The starting design was a 94-residue minibinder against an LpdD-like chaperone-like domain-containing protein from Bacillota.

Target sequence: MDERIKLTQGTGKTALNYEITPVGKDILILLTGGDAHIGCTAIGDDGRLSSYTPQSHKDDALAIPLAKKVSQNLHCVCTVVAGFHLDDITREEIAEVVANAEQGMTQVLEAIEKN

Starting binder: NISFDDYAGGLVVAMKFPVYETDENGNKVIKYEVAYFFAWLNDEETGEEKRYIFEFETEEDMKLYKEAKAMYEKFENGEITEEEYKAYLEELEQ

In silico complex, binder last:
Amino acid sequence: MDERIKLTQGTGKTALNYEITPVGKDILILLTGGDAHIGCTAIGDDGRLSSYTPQSHKDDALAIPLAKKVSQNLHCVCTVVAGFHLDDITREEIAEVVANAEQGMTQVLEAIEKN
Amino acid sequence: NISFDDYAGGLVVAMKFPVYETDENGNKVIKYEVAYFFAWLNDEETGEEKRYIFEFETEEDMKLYKEAKAMYEKFENGEITEEEYKAYLEELEQ
């Protein structure tokens, strides 16, 4: 992969935006949605994991699986920075974010493999 | 009054996705599924957020994943208390 990839999974206010940047054979991903910010940073190393999530942030649910599985599937280092925020989010909207993250992982892996 | 980052009472996120392998012909095939279960609960004594993160990869683990989801539904429906739910998560962590 020689160039940055941008993709969006889902629509509306629960959509997730992925910006995928190659760093040699390794991968850096910025995952954002809603009121974007920096929440969890997760580092995957061929399935090994290290992460930090500020207190009260729950972006680890978005960052950790992605960092771990991209690094494992591609045998690389993959760093994910995730920041998703919606005020007054409903349970239905949370479920939409989760579904988008599940599908987004597949789309990210496919996009990297095709590039 | 609740945001994704501020959800009180413990937000649970359960995700499941396939793990692929390449067969001897170069085709991608699904080998199994991996599940993640996240729970965030406040420790009222310290004020700190306790994070429970479970990765379920084996067929045996899928039974535990289903049990974890069922227990969360009981907590959400008020069938068990937050203290009982937290005790369950602590036991599952062992």

The binder laid three strands across a largely helical surface. Its Val13, Met15, Phe17, Tyr36 and Phe38 covered a patch around target Ala61, Pro65 and Val98, bordered by salt bridges. All structures and binding outcomes here were computed, and none was measured. Each round was compared with the reference, the best design up to that point.

## Round 1

The change p.Trp40His replaced a strand residue that lay against target Lys58, Asp60 and Ala61 and hydrogen-bonded to Asp60. Against the reference, predicted binding was a tie, and tryptophan stayed. Histidine kept the hydrogen bond and the Lys58 contact, which may have sufficed.

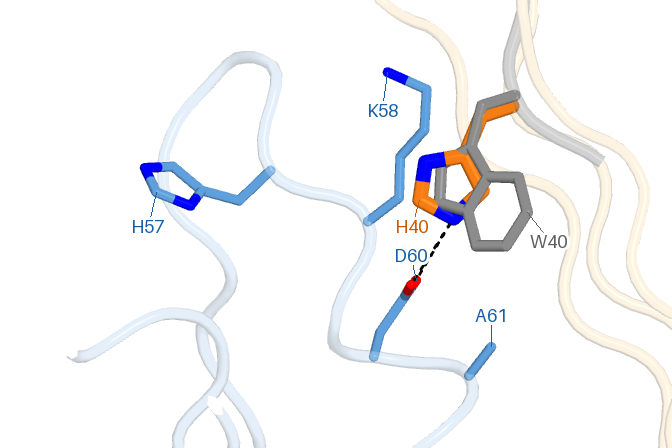
p.Trp40His beside target Lys58, Asp60 and Ala61, with the old side chain gray, the new one orange and target residues blue. Throughout, dashed lines are the polar contacts of just the one model drawn; the text follows the consensus of the predictions, so the two can differ.

## Round 2

In a binder loop, p.Glu57Leu replaced a glutamate that only grazed target Lys69. For this variant, predicted binding deteriorated sharply, and it was dropped. No reliable pose emerged. A negative charge may matter near target Lys68 and Lys69, though such slight contact hardly explained the loss.

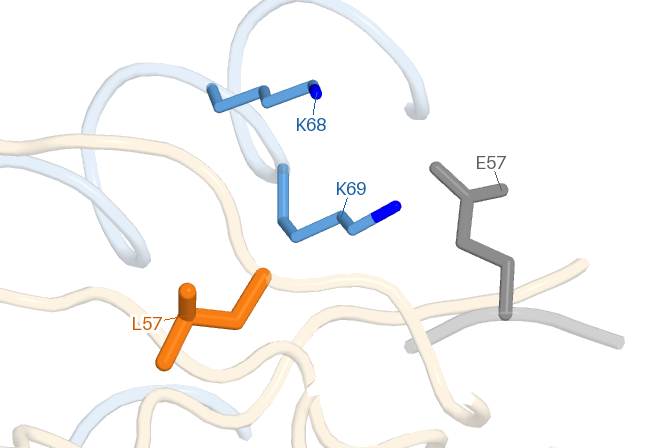
p.Glu57Leu overlaid on the earlier pose, near target Lys68 and Lys69.

## Round 3

This round combined p.Ala14Ile/p.Phe17Asp/p.Glu76Thr. Binder Ala14 brushed target Val98 and Glu102, Phe17 rested on target Pro65, Lys69 and Met105, and the helical Glu76 paired with target Arg91. Calculations indicated that the set strongly disfavored complex formation, and it was discarded. The binder could not be placed with confidence. Putting a charge on a nonpolar patch was one plausible cause, but no change was isolated.

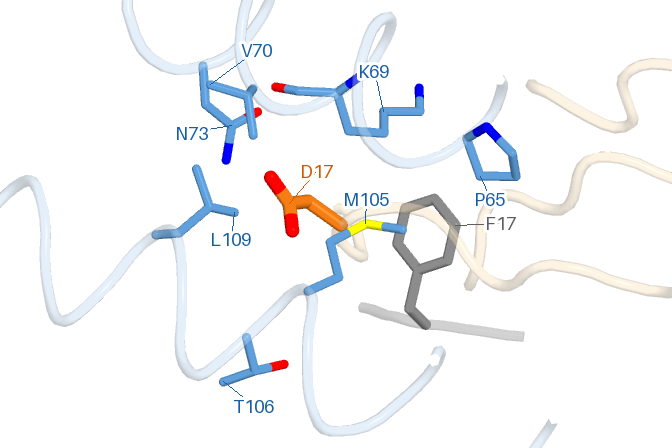
p.Phe17Asp overlaid on the earlier pose, near target Pro65, Lys69 and Met105.

## Round 4

Of the residues altered by p.Ile2Leu/p.Lys16Pro/p.Tyr72Phe, only Lys16 had a steady contact, a backbone hydrogen bond to target Glu102. Compared with the reference, the variant showed essentially no change in predicted affinity and was not kept. Proline lost that bond, and binder Met15 shifted from target Ala61 and Val98 to Met105, apparently at no net cost.

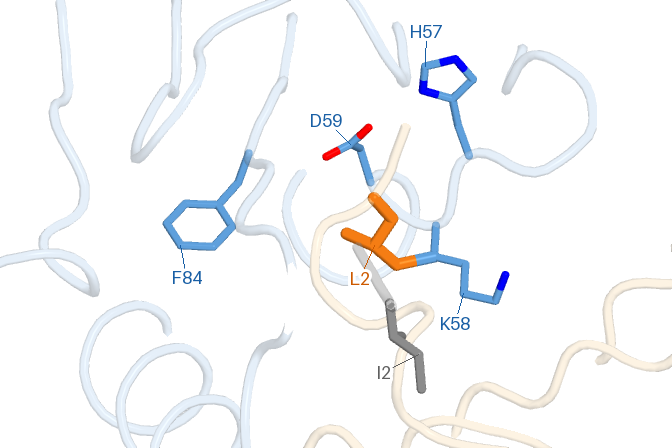
p.Ile2Leu near target His57, Lys58 and Phe84, with the old binder overlaid on the new pose.

## Round 5

Through p.Ile2Asn, the binder was modified at a loop position with no lasting target contact, and its predicted affinity rose. Asn2 made backbone-to-backbone hydrogen bonds with target Asp88 and Ile89. A polar residue may have helped the terminus settle along that target loop. This variant became the reference.

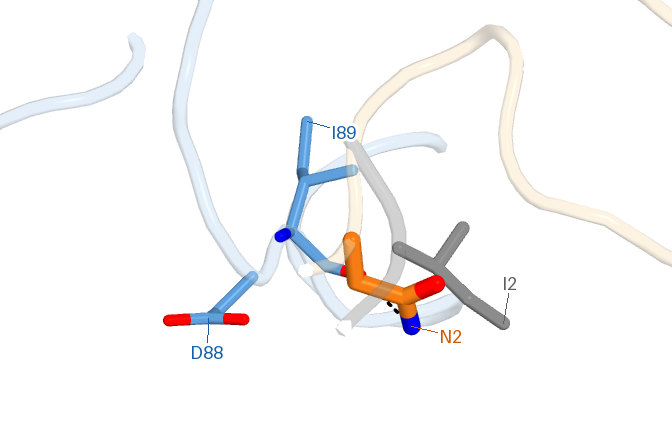
p.Ile2Asn beside target Asp88 and Ile89.

## Round 6

The change p.Ala8Ile enlarged a loop residue that stood clear of the target. With it introduced, binding was expected to weaken, so alanine stayed. Isoleucine found no steady partner either, leaving the loss unexplained by contacts.

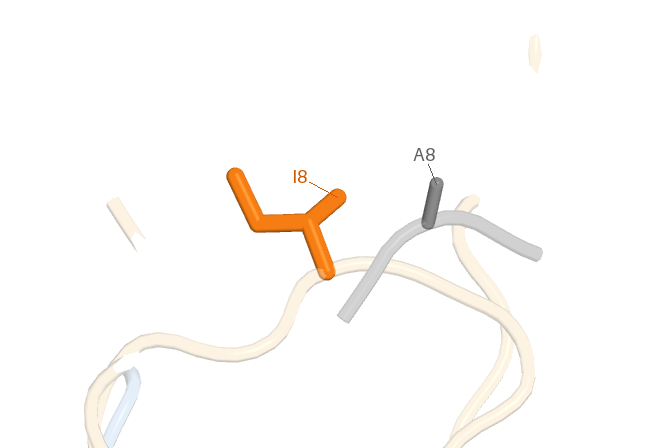
p.Ala8Ile with the old binder overlaid on the new pose and no target residue close enough to draw.

## Round 7

Next, p.Trp40Arg replaced the ring covering target Lys58, Asp60 and Ala61. In predicted binding, the advantage went to the reference, which stood. Arginine formed a salt bridge with target Asp60 but left Ala61. Histidine had left it too without penalty, so flexibility, or positive charge beside target Lys58, seemed the likelier problem.

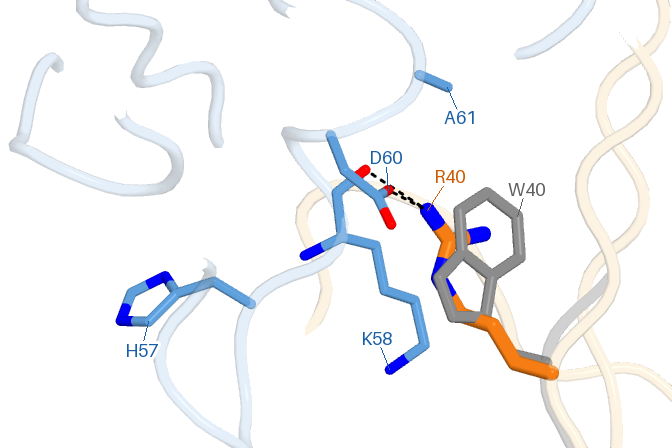
p.Trp40Arg beside target Lys58, Asp60 and Ala61.

## Round 8

On the first strand, p.Ala14Lys replaced a residue at the fringe of target Val98 and Glu102. Modelled binding deteriorated severely, and the change was dropped. No dependable pose was found. Together with round 3, this hinted that the position needs a small side chain.

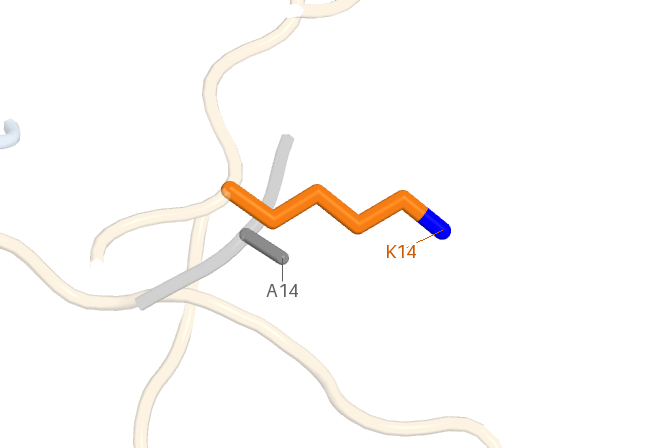
p.Ala14Lys overlaid on the earlier pose, with no target residue close enough to draw.

## Round 9

The change p.Lys16Leu altered the strand residue whose backbone bonded to target Glu102. Calculations indicated that it was neutral toward complex formation, and lysine stayed. Leucine kept the bond, suggesting that the side chain mattered little.

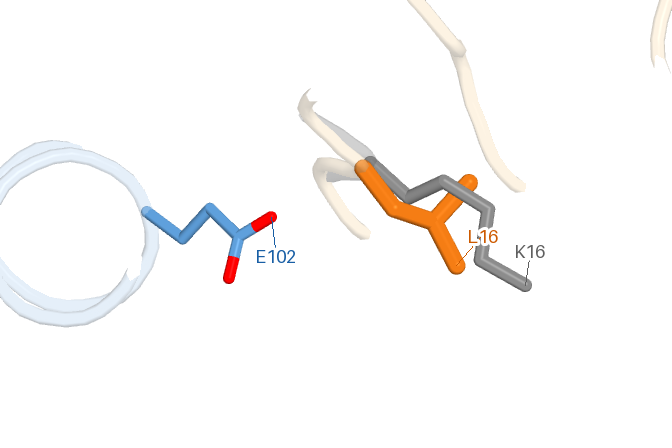
p.Lys16Leu beside target Glu102.

## Round 10

On the second strand, p.Tyr36Met replaced a ring resting on target Pro65. Compared with the reference, the variant showed a large gain in predicted affinity and took its place. Methionine reached target Ile64, Pro65 and Lys68, probably because a flexible nonpolar chain fitted the helix better. Binder Phe4 also gained a backbone hydrogen bond to target Leu86, and binder Asp5 bonded to target Lys58 and His85.

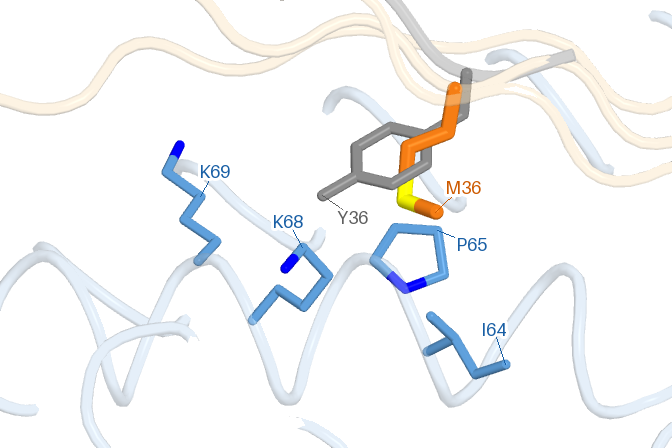
p.Tyr36Met beside target Ile64, Pro65 and Lys68.

## Round 11

Through p.Phe17Tyr, a hydroxyl was added to the ring touching target Pro65, Lys68, Lys69 and Met105. Predicted affinity held steady, and the reference stood. Tyrosine hydrogen-bonded to target Gln72, but the binder's N-terminal loop lost bonds to target Leu86 and Lys58, perhaps cancelling the benefit.

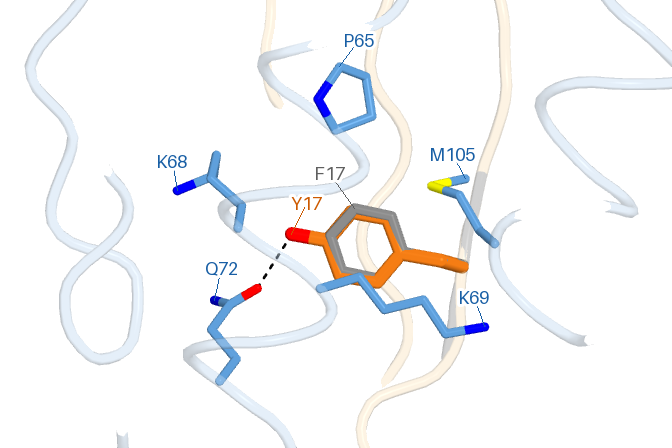
p.Phe17Tyr beside target Lys68, Lys69, Gln72 and Met105.

## Round 12

The change p.Val19Lys replaced a strand residue nestled against target Gln72. With lysine introduced, binding was predicted to weaken greatly, so valine stayed. Lys19 made no stable contact, and bonds to target Leu86 and Lys58 disappeared. Compact, branched valine probably supported both the strand and its packing.

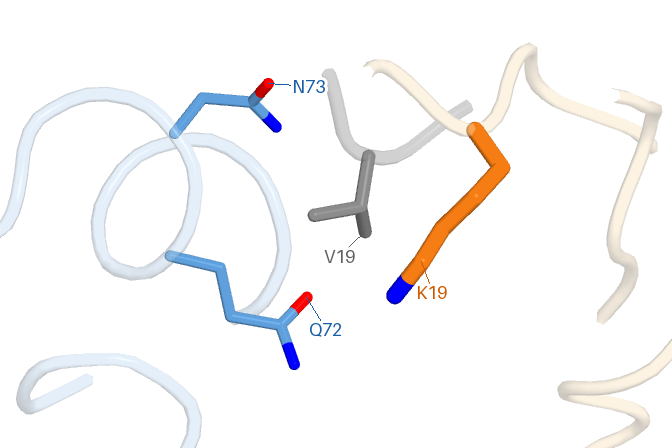
p.Val19Lys near target Gln72 and Asn73.

## Round 13

This round combined p.Phe4Trp/p.Tyr20Phe/p.Arg51Ala. Binder Phe4 contacted target Lys58, Phe84 and Leu86, Tyr20 met target Asn73 and Leu109, and Arg51 paired with target Asp60. The predicted binding advantage lay with the reference, which was retained. Tryptophan added target Leu62, Ile94 and Val97, while binder Phe20 and Ala51 disengaged. Those losses may have outweighed the extra packing, though the effects were not separated.

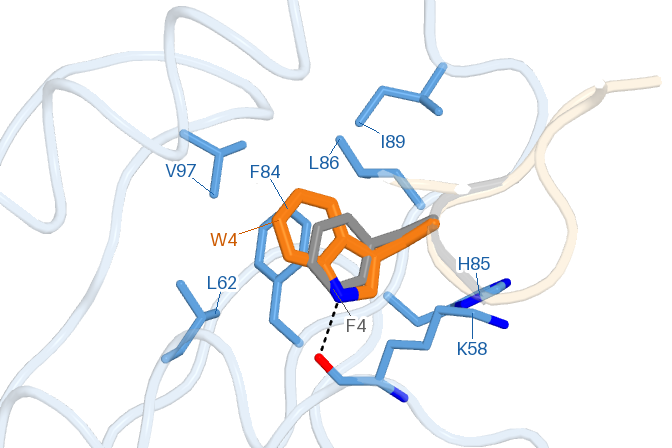
p.Phe4Trp among target Lys58, Leu62, Phe84, Leu86 and Val97.

## Round 14

Here p.Lys16Pro was tried alone, at the backbone link to target Glu102. Predicted binding deteriorated steeply, and it was rejected. Proline, lacking an amide hydrogen, merely rested against Glu102, and the binder's N-terminal loop lost bonds too. Since proline was tolerated in round 4, its cost apparently depended on the surrounding sequence.

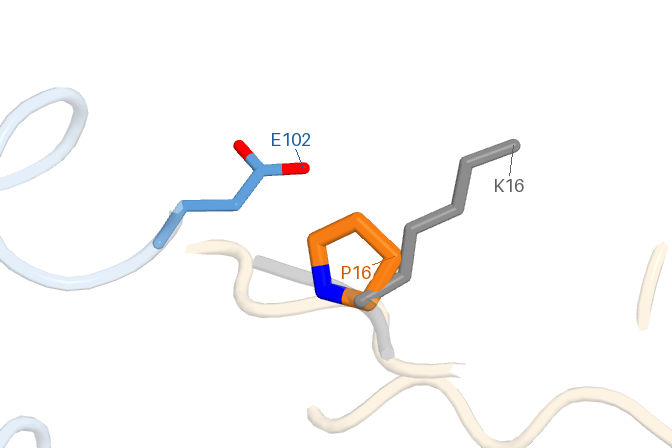
p.Lys16Pro beside target Glu102.

## Round 15

The set p.Phe17Tyr/p.Pro18Glu/p.Tyr32Lys altered two strands. Binder Phe17 lay on target Pro65, Lys68, Lys69 and Met105, the Pro18 backbone bonded to target Asn73, and Tyr32 bonded to target Gln72. Calculations indicated that the set favored complex formation, and it became the reference. Tyr17 took over the Gln72 hydrogen bond as Lys32 drew back. Glu18 kept the backbone bond and added a salt bridge to target Lys69, a plausible but unisolated source of the gain.

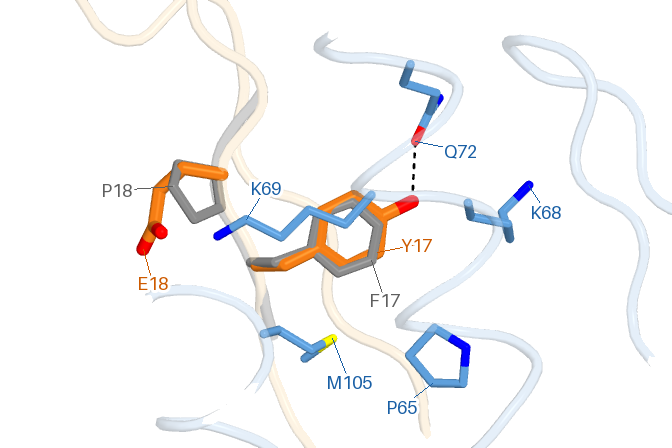
p.Phe17Tyr/p.Pro18Glu beside target Pro65, Lys69 and Gln72.

## Round 16

On the third strand, p.Arg51Lys replaced a residue that paired with target Asp60 and bonded to the target His57 backbone. Relative to the reference, computed affinity showed no real change, and arginine stayed. Lysine kept only the salt bridge, suggesting that charge mattered most, although binder Tyr7 also gained contacts with target Ile89 and Arg91.

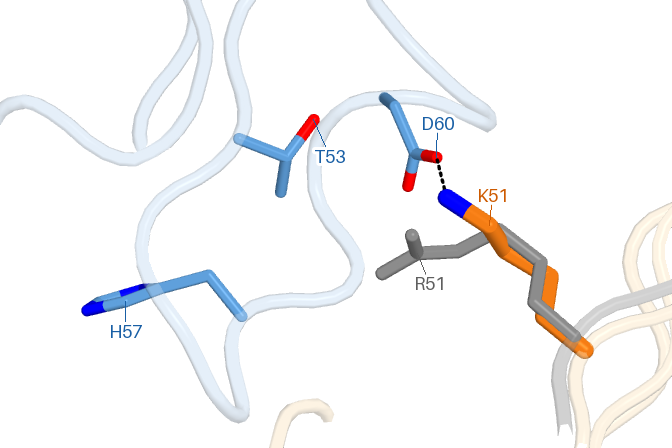
p.Arg51Lys beside target Thr53, His57 and Asp60.

## Round 17

Through p.Tyr17Phe, the binder gave up the hydroxyl bonded to target Gln72, and its predicted affinity held steady. The reference stood. Phenylalanine kept most of the packing, and binder Lys32 now bonded to Gln72. The gain in round 15 therefore probably came from binder Glu18, Lys32 or both.

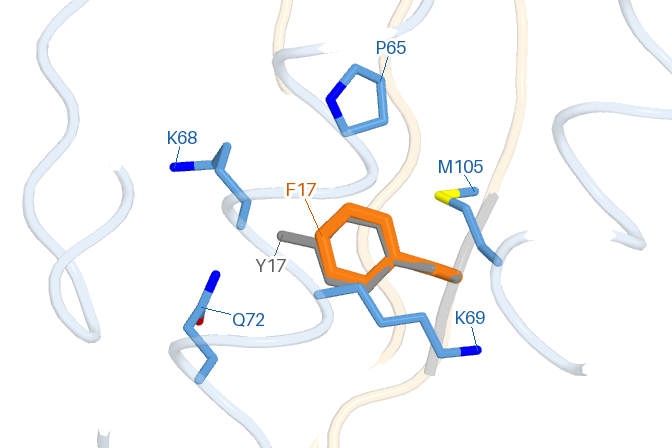
p.Tyr17Phe beside target Pro65, Lys69, Gln72 and Met105.

## The final design

The best design came from round 15 and carried p.Ile2Asn/p.Phe17Tyr/p.Pro18Glu/p.Tyr32Lys/p.Tyr36Met. It was predicted to bind far better than the start, with a confidently modelled interface.

Final binder: NNSFDDYAGGLVVAMKYEVYETDENGNKVIKKEVAMFFAWLNDEETGEEKRYIFEFETEEDMKLYKEAKAMYEKFENGEITEEEYKAYLEELEQ

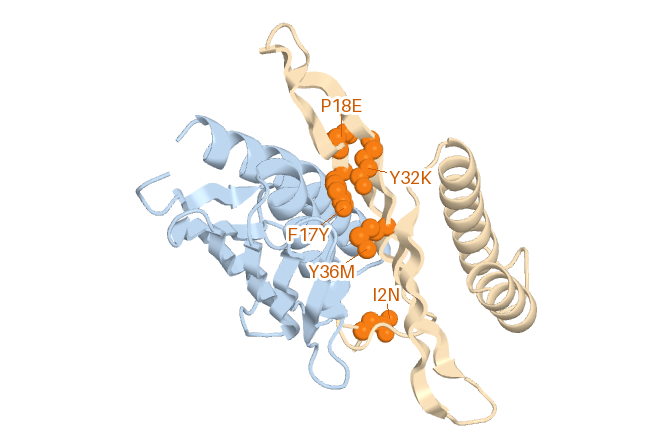
The final complex, with the target pale blue, the binder pale orange and side chains that differ from the start as orange spheres.

The predictions favored a nonpolar sheet face over target Ala61, Ile64, Pro65 and Met105. On the binder, that meant flexible methionine at 36 and either phenylalanine or tyrosine at 17, alongside the untested Val13, Met15 and Phe38. Around this core they favored binder Asn2 beside the target's Asp88 loop, tryptophan or histidine at 40, a positive residue at 51 facing target Asp60, and Glu18 facing target Lys69, tested only together with binder Lys32.

They disfavored lysine at binder positions 14 and 19, isoleucine at 8, arginine at 40 and leucine in place of Glu57. Position 16 accepted lysine or leucine, both able to donate a backbone hydrogen bond to target Glu102, whereas proline there was a risk.